User: The target is electron transfer flavoprotein regulatory factor 1: MANSLRGEVLNLYKNLLYLGREYPKGADYFRSRLKAAFLKNKDVKDPEKIKQLIARGEFVIKELEALYFLRKYRAMKQRYY
The starting antibody Fv is: VH: QVQLQESGPGLVKPSETLSLTCTVSGFSIDDDFLHWVRQAPGKGLEWLGVIFLGGFALYNTPFTSRLTISVDTSKNQFSLKLSSVTAADTAVYYCARGFDLDPLHWGQGTLVTVSS VL: EIVLTQSPDFQSVTPKEKVTITCRASQSVSTALHWYQQKPDQSPKLLIKHASELQSGIPSRFSGSGSGTDFTLTINSLEAEDAATYYCQQEYDSYLTFGQGTKLEIK

The two are predicted to dock like this:
Amino acid sequence: MANSLRGEVLNLYKNLLYLGREYPKGADYFRSRLKAAFLKNKDVKDPEKIKQLIARGEFVIKELEALYFLRKYRAMKQRYY
Amino acid sequence: QVQLQESGPGLVKPSETLSLTCTVSGFSIDDDFLHWVRQAPGKGLEWLGVIFLGGFALYNTPFTSRLTISVDTSKNQFSLKLSSVTAADTAVYYCARGFDLDPLHWGQGTLVTVSS
Amino acid sequence: EIVLTQSPDFQSVTPKEKVTITCRASQSVSTALHWYQQKPDQSPKLLIKHASELQSGIPSRFSGSGSGTDFTLTINSLEAEDAATYYCQQEYDSYLTFGQGTKLEIK
Repeated sequence: MANSLRGEVLNLYKNLLYLGREYPKGADYFRSRLKAAFLKNKDVKDPEKIKQLIARGEFVIKELEALYFLRKYRAMKQRYY
Repeated sequence: QVQLQESGPGLVKPSETLSLTCTVSGFSIDDDFLHWVRQAPGKGLEWLGVIFLGGFALYNTPFTSRLTISVDTSKNQFSLKLSSVTAADTAVYYCARGFDLDPLHWGQGTLVTVSS
Repeated sequence: EIVLTQSPDFQSVTPKEKVTITCRASQSVSTALHWYQQKPDQSPKLLIKHASELQSGIPSRFSGSGSGTDFTLTINSLEAEDAATYYCQQEYDSYLTFGQGTKLEIK
């Protein structure tokens, strides 16, 4: 696996760790599930399969950001209205 | 308590491979970011690379052709191999651990001298 | 590569005075910026994490501030034991980088 592709995998993992801190079931739960998912795929060496896995992870990031944005918006709306 | 200790030869000949091992305790080696950093005498800190999730290694760009970082889960150790060394590779080598997004926890460091 | 530039490179200071060290990043690192102290023949010691969080066991005369590209380490009343080299380090990027270091000496 090319070094730059390994950099993308690490960036994805760190972004997911960051977002997982506010997961409804707790940060430890999220981190355990995240680690298990990455370890399940640790032996994948095909660059194209790795890119597909990265894209799936980036989609999860967007879903979490949308979920957290909606929670913040609702909390702010309650405080002001 | 988290502890990291570097070990390996203090003297390596030019053109040979520098090989170091970091023995860790207080955590599962598969759970963390495991780094190597070096510091040439009188110089600043230089990040060499990281291995995470027991198998994914990222190397600093100048070292991608010479550096290998690996892990041995059964021994709770991770290793550095730097091939084709020169005098410019003389430095104190540190291993370090990052848990989650926390800052590095450093080992004691070991001096490796590259000399004939 | 995210370059961290510290200022000054070297400073000779009088005990009890305030010392300010800056770190400028070539692009935003948010608050993923840490400060270390290193004394001769020792490994780096964490002082400030995530730009402004004082590490447990570190004297309260140390403080950090900033976000994005401009960061500051402050020693409010310098002690003799604070003579050391200080490094900033970012972990925002997958590739970690350090500042070039700031050496403090006591007059």
Where is the site?

Expert: It is a mostly helical surface, including target N3, R6, G7, L10, Y13, K14, L17, R31, K35 and F38. Binder residues are marked HC (heavy chain) or LC (light chain) and numbered sequentially along each chain; unmarked residues are the target's. All structures and outcomes here come from computation rather than measurement.

User: HC Y59 and LC D93 make backbone hydrogen bonds to N3 and K14, respectively. LC S94 hydrogen-bonds to G7 and N11 and touches L10. Is HC Y59->L with LC D93->Q and LC S94->H a predicted improvement?

Expert: No, a step backward. Those hydrogen bonds disappear, and LC H94 rests only against G7. Their loss probably outweighs a new salt bridge from LC E91 to K14.

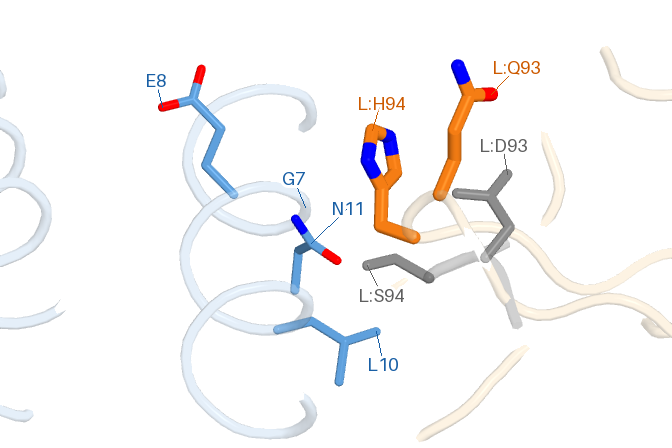
LC S94->H and LC D93->Q near G7, L10 and N11, with old side chains gray, new ones orange and target residues blue. Throughout, dashed lines are the polar contacts of just the one model drawn; the text goes by what most predictions agree on, which may be fewer bonds.

User: HC F56 lies against M1, V9 and K42, and the HC A57 backbone hydrogen-bonds to R6. Do HC F56->G and HC A57->R compromise recognition?

Expert: Yes, predicted recognition suffers badly, and no reliable pose emerges. Removing the ring or placing a positive charge near R6 could be responsible.

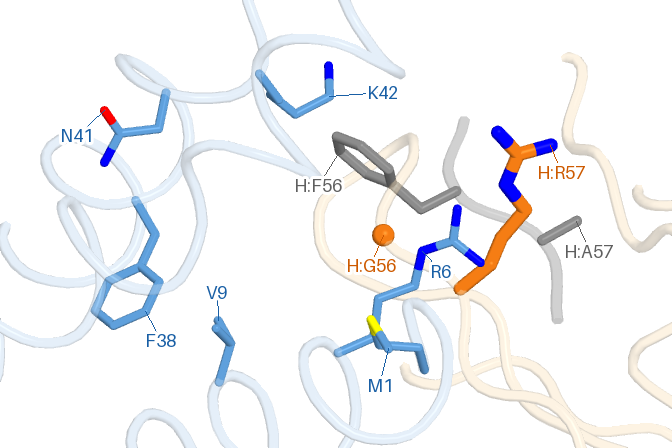
HC F56->G and HC A57->R near R6, V9 and K42.

User: HC L58 touches N3, R6 and G7. Does HC L58->Y gain or lose affinity?

Expert: It gains predicted affinity and becomes the parent sequence for the next step. Tyrosine keeps those contacts and reaches L10, so its larger ring probably covers more nonpolar surface.

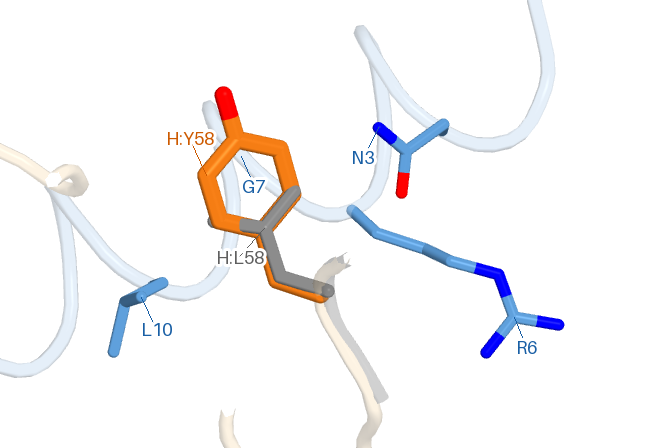
HC L58->Y beside N3, R6, G7 and L10.

User: HC L53 sits among Y13, K35 and F38. What's the verdict on HC L53->H?

Expert: Unfavorable: weaker predicted binding. Histidine keeps those neighbors and hydrogen-bonds to the K35 backbone, but that may not repay the cost of burying a polar ring.

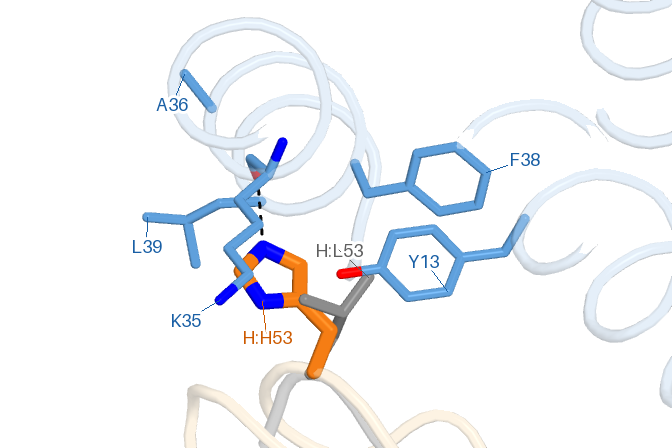
HC L53->H among Y13, K35 and F38.

User: HC A57 has its backbone bond to R6, while LC A32 has no stable contact. True or false: HC A57->P with LC A32->T would cost some binding.

Expert: False; modelled binding improves, and both mutations join the parent sequence. Proline only grazes R6, threonine makes no lasting contact, and HC F56 gains F38. Proline might stiffen the loop usefully, but the contacts don't establish which mutation helps.

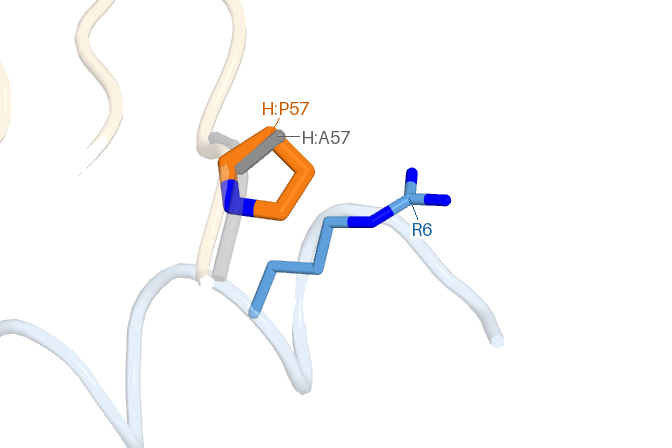
HC A57->P beside R6.

User: HC D100 has no consistent target contact in this parent sequence. Would you expect HC D100->Q to help engagement?

Expert: No, predicted engagement seems unaffected, so the mutation is not kept. Glutamine brushes L17, while HC F99 loses R31 and LC Y92 loses a backbone bond to K14, apparently at little net cost.

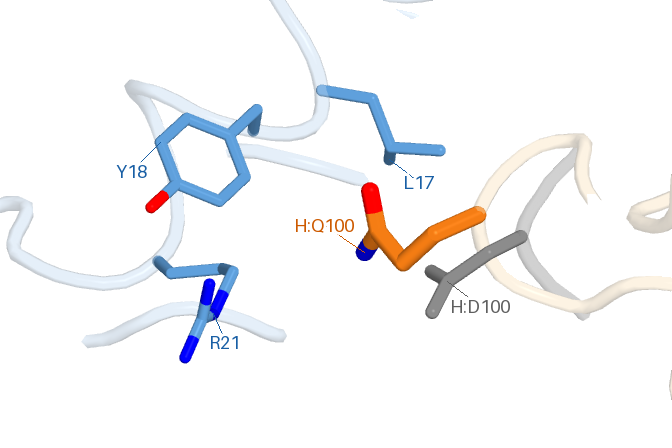
HC D100->Q near L17, Y18 and R21.

User: HC G98 and HC D100 lack stable contacts; LC S94 touches L10 and hydrogen-bonds to N11. Are HC G98->Q, HC D100->Q and LC S94->G together predicted to improve on the parent sequence?

Expert: Yes, an improvement, and all three carry forward. HC Q98 hydrogen-bonds to K14, HC Q100 to R31, and HC L101 shifts from L10 to L17 and Y18. LC G94 only skims the target. The long amides plausibly suit these basic residues, though no single mutation can take the credit.

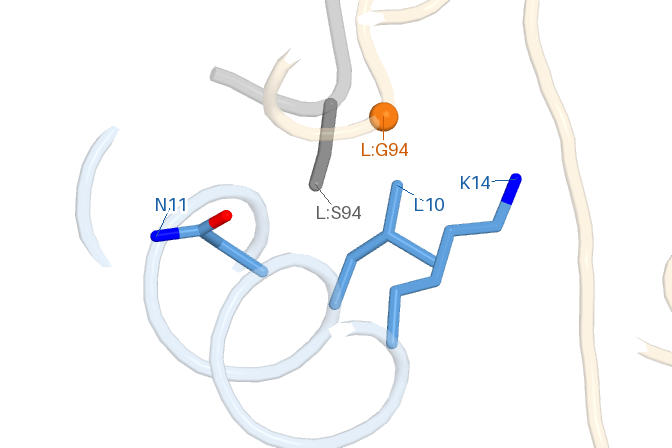
LC S94->G near L10, N11 and K14.

User: HC V50 grazes L10, HC F52 covers V9, L10 and Y13, and HC Q100 bonds to R31. Do HC V50->M, HC F52->I and HC Q100->I compromise recognition?

Expert: Yes, severely in the prediction, which finds no dependable pose. Losing an aromatic face and a hydrogen-bonding amide together may be too much, and methionine could add crowding.

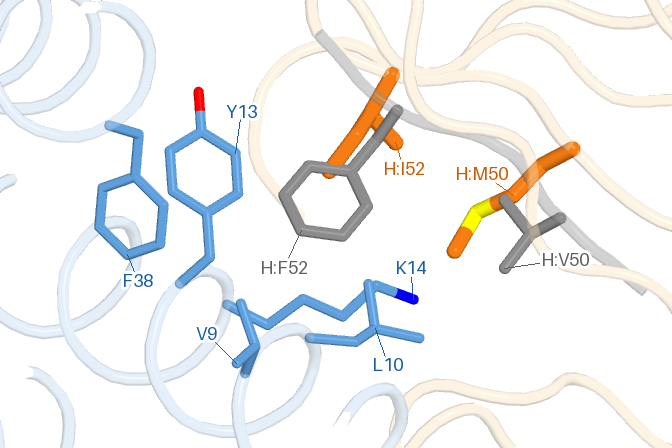
HC F52->I and HC V50->M near V9, L10 and Y13.

User: HC F33 contacts L10, Y13, K14 and L17; HC Y59 touches R6 and bonds to N3. Does HC F33->R with HC Y59->V gain or lose affinity?

Expert: It loses a great deal of predicted affinity, and its placement becomes uncertain. A charged arginine probably suits that largely nonpolar patch poorly, although valine may contribute.

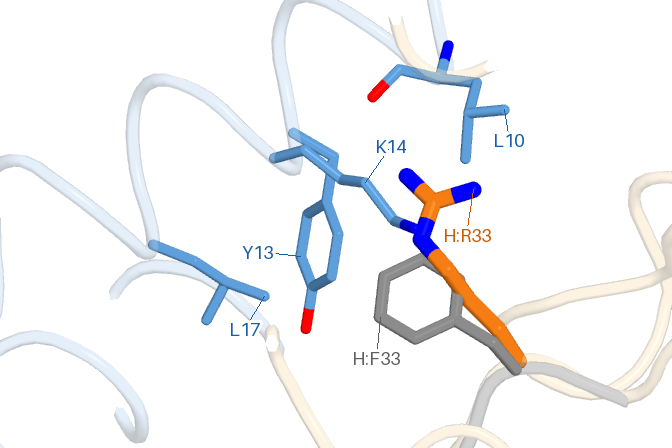
HC F33->R, overlaid on the parent sequence's pose, near L10, Y13, K14 and L17.

User: HC P57 only grazes R6. What's the verdict on HC P57->L?

Expert: Indifferent: no real change in predicted binding, so proline stays. Leucine also just brushes R6, and contacts gained elsewhere bring no clear benefit. This side chain seems to contribute little directly.

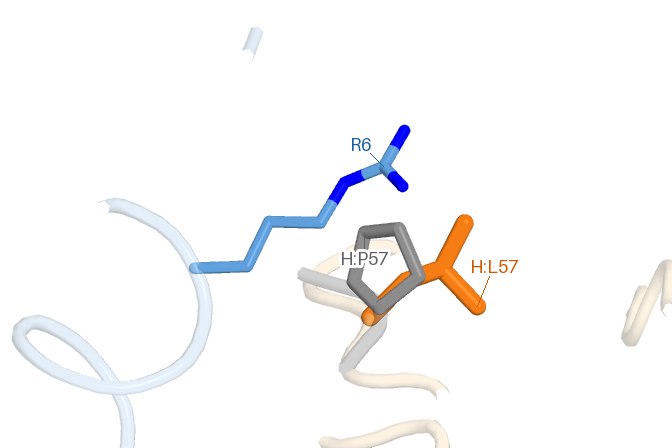
HC P57->L beside R6.

User: HC Y58 covers N3, R6, G7 and L10, and HC Q98 bonds to K14. True or false: HC Y58->L with HC Q98->L would cost binding.

Expert: True, predicted binding falls sharply. HC L58 keeps the same neighbors, but HC L98 cannot replace the amide's bond to K14, and HC Q100 loses its bond to R31. These losses likely compound the removal of tyrosine, which outperforms leucine in the earlier single mutation.

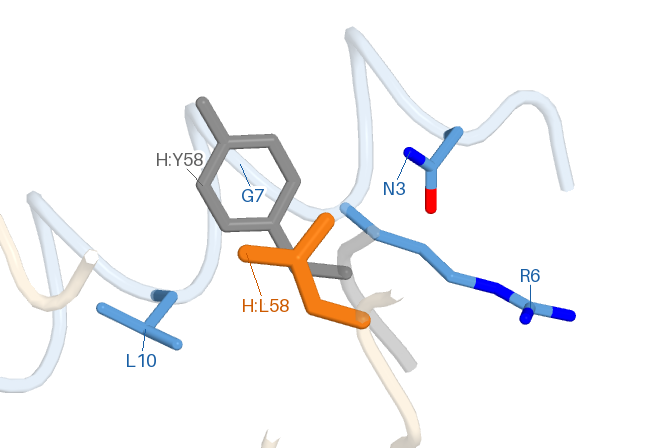
HC Y58->L beside N3, R6, G7 and L10.

User: HC L53 still meets Y13, K35 and F38. Would you expect HC L53->W to help?

Expert: No, it is expected to hinder engagement greatly. Tryptophan reaches V9 and L39 and hydrogen-bonds to Y13, but leaves K35. HC F52 loses V9, and HC F56 trades F38 and K42 for M1 and R6, suggesting that the bulky ring displaces its neighbors.

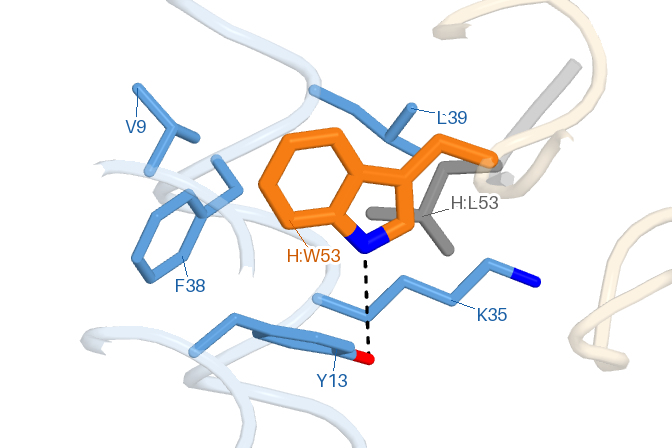
HC L53->W among V9, Y13, K35, F38 and L39.

User: HC F52 rests on V9, L10 and Y13. Is HC F52->I alone a predicted improvement?

Expert: No, a large step backward. Isoleucine keeps L10 and Y13 but misses V9, while HC F56 and HC Y58 also shed contacts. The flat ring appears to support packing across this loop.

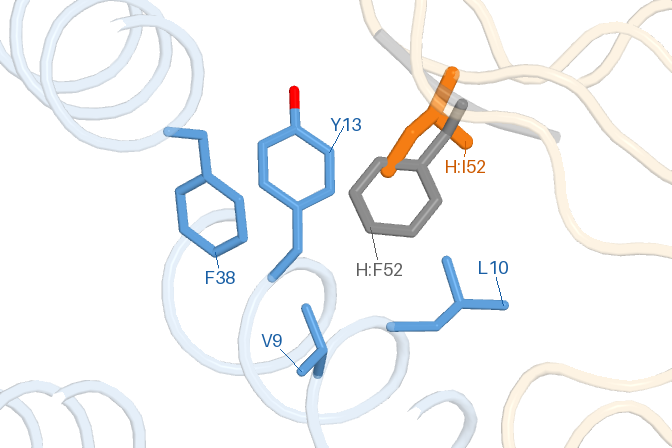
HC F52->I near V9, L10, Y13 and F38.

User: HC Y58 touches N3, R6, G7 and L10, HC Q98 bonds to K14, and HC L101 meets K14, L17 and Y18. Do HC Y58->L, HC Q98->Y and HC L101->F compromise recognition?

Expert: Yes, modelled recognition is much poorer. HC L58 retains its neighbors, HC Y98 finds no stable partner, and HC F101 trades K14 for R21. Both glutamine hydrogen bonds vanish again, which probably explains part of the drop.

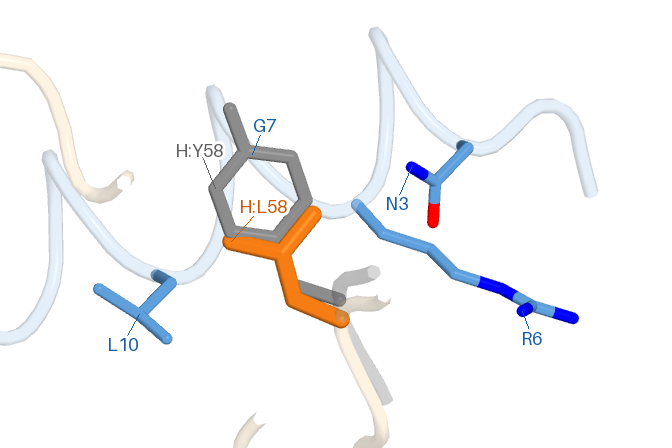
HC Y58->L against N3, R6, G7 and L10.

User: HC Y59 contacts N3 and R6, and HC L101 lies against K14, L17 and Y18. Does HC Y59->E with HC L101->G gain or lose affinity?

Expert: It loses predicted affinity heavily. Glutamate keeps the backbone bond to N3 and forms a salt bridge with R6, but glycine loses leucine's contacts, and HC Q98 releases K14. The missing packing plausibly outweighs the new charge pair.

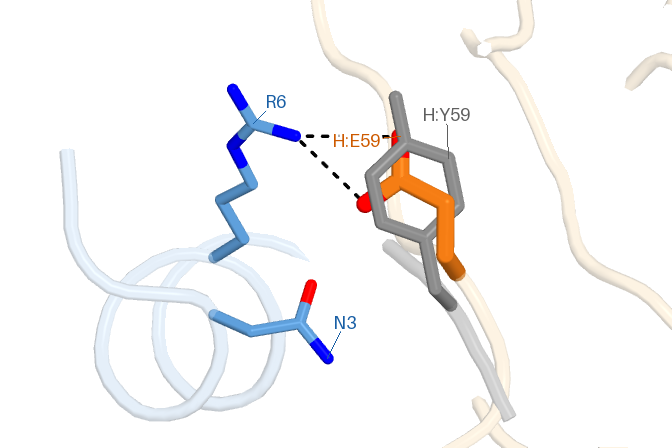
HC Y59->E beside N3 and R6.

User: Which design is best overall?

Expert: The parent sequence from the seventh step, predicted to be far better than the start. It carries HC A57->P, HC L58->Y, HC G98->Q, HC D100->Q, LC A32->T and LC S94->G: VH: QVQLQESGPGLVKPSETLSLTCTVSGFSIDDDFLHWVRQAPGKGLEWLGVIFLGGFPYYNTPFTSRLTISVDTSKNQFSLKLSSVTAADTAVYYCARQFQLDPLHWGQGTLVTVSS VL: EIVLTQSPDFQSVTPKEKVTITCRASQSVSTTLHWYQQKPDQSPKLLIKHASELQSGIPSRFSGSGSGTDFTLTINSLEAEDAATYYCQQEYDGYLTFGQGTKLEIK

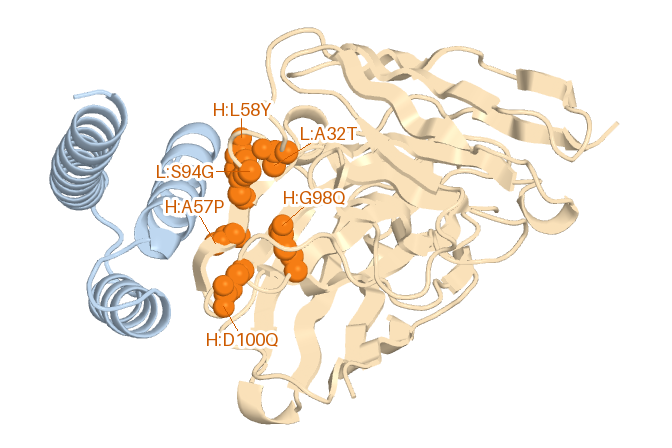
The whole final complex, with the target pale blue, the binder pale orange and side chains that differ from the start as orange spheres.

User: What does this target want from a binder?

Expert: The predictions favor an aromatic core over V9, L10 and Y13, flanked by leucines. Single mutations support phenylalanine at HC 52, tyrosine at HC 58 and leucine at HC 53. HC F33, HC F56 and HC L101 also look important, though that evidence comes from combined mutations.

Around this core, they favor polar partners for basic residues: HC Q98 and LC E91 for K14, and HC Q100 for R31, although that glutamine brings no gain alone. HC 57 accepts proline or leucine.

They disfavor stripping away the large nonpolar side chains, putting charge into the core, or placing a polar or oversized ring at HC 53. An added hydrogen bond or salt bridge does not appear to make up for disturbed packing.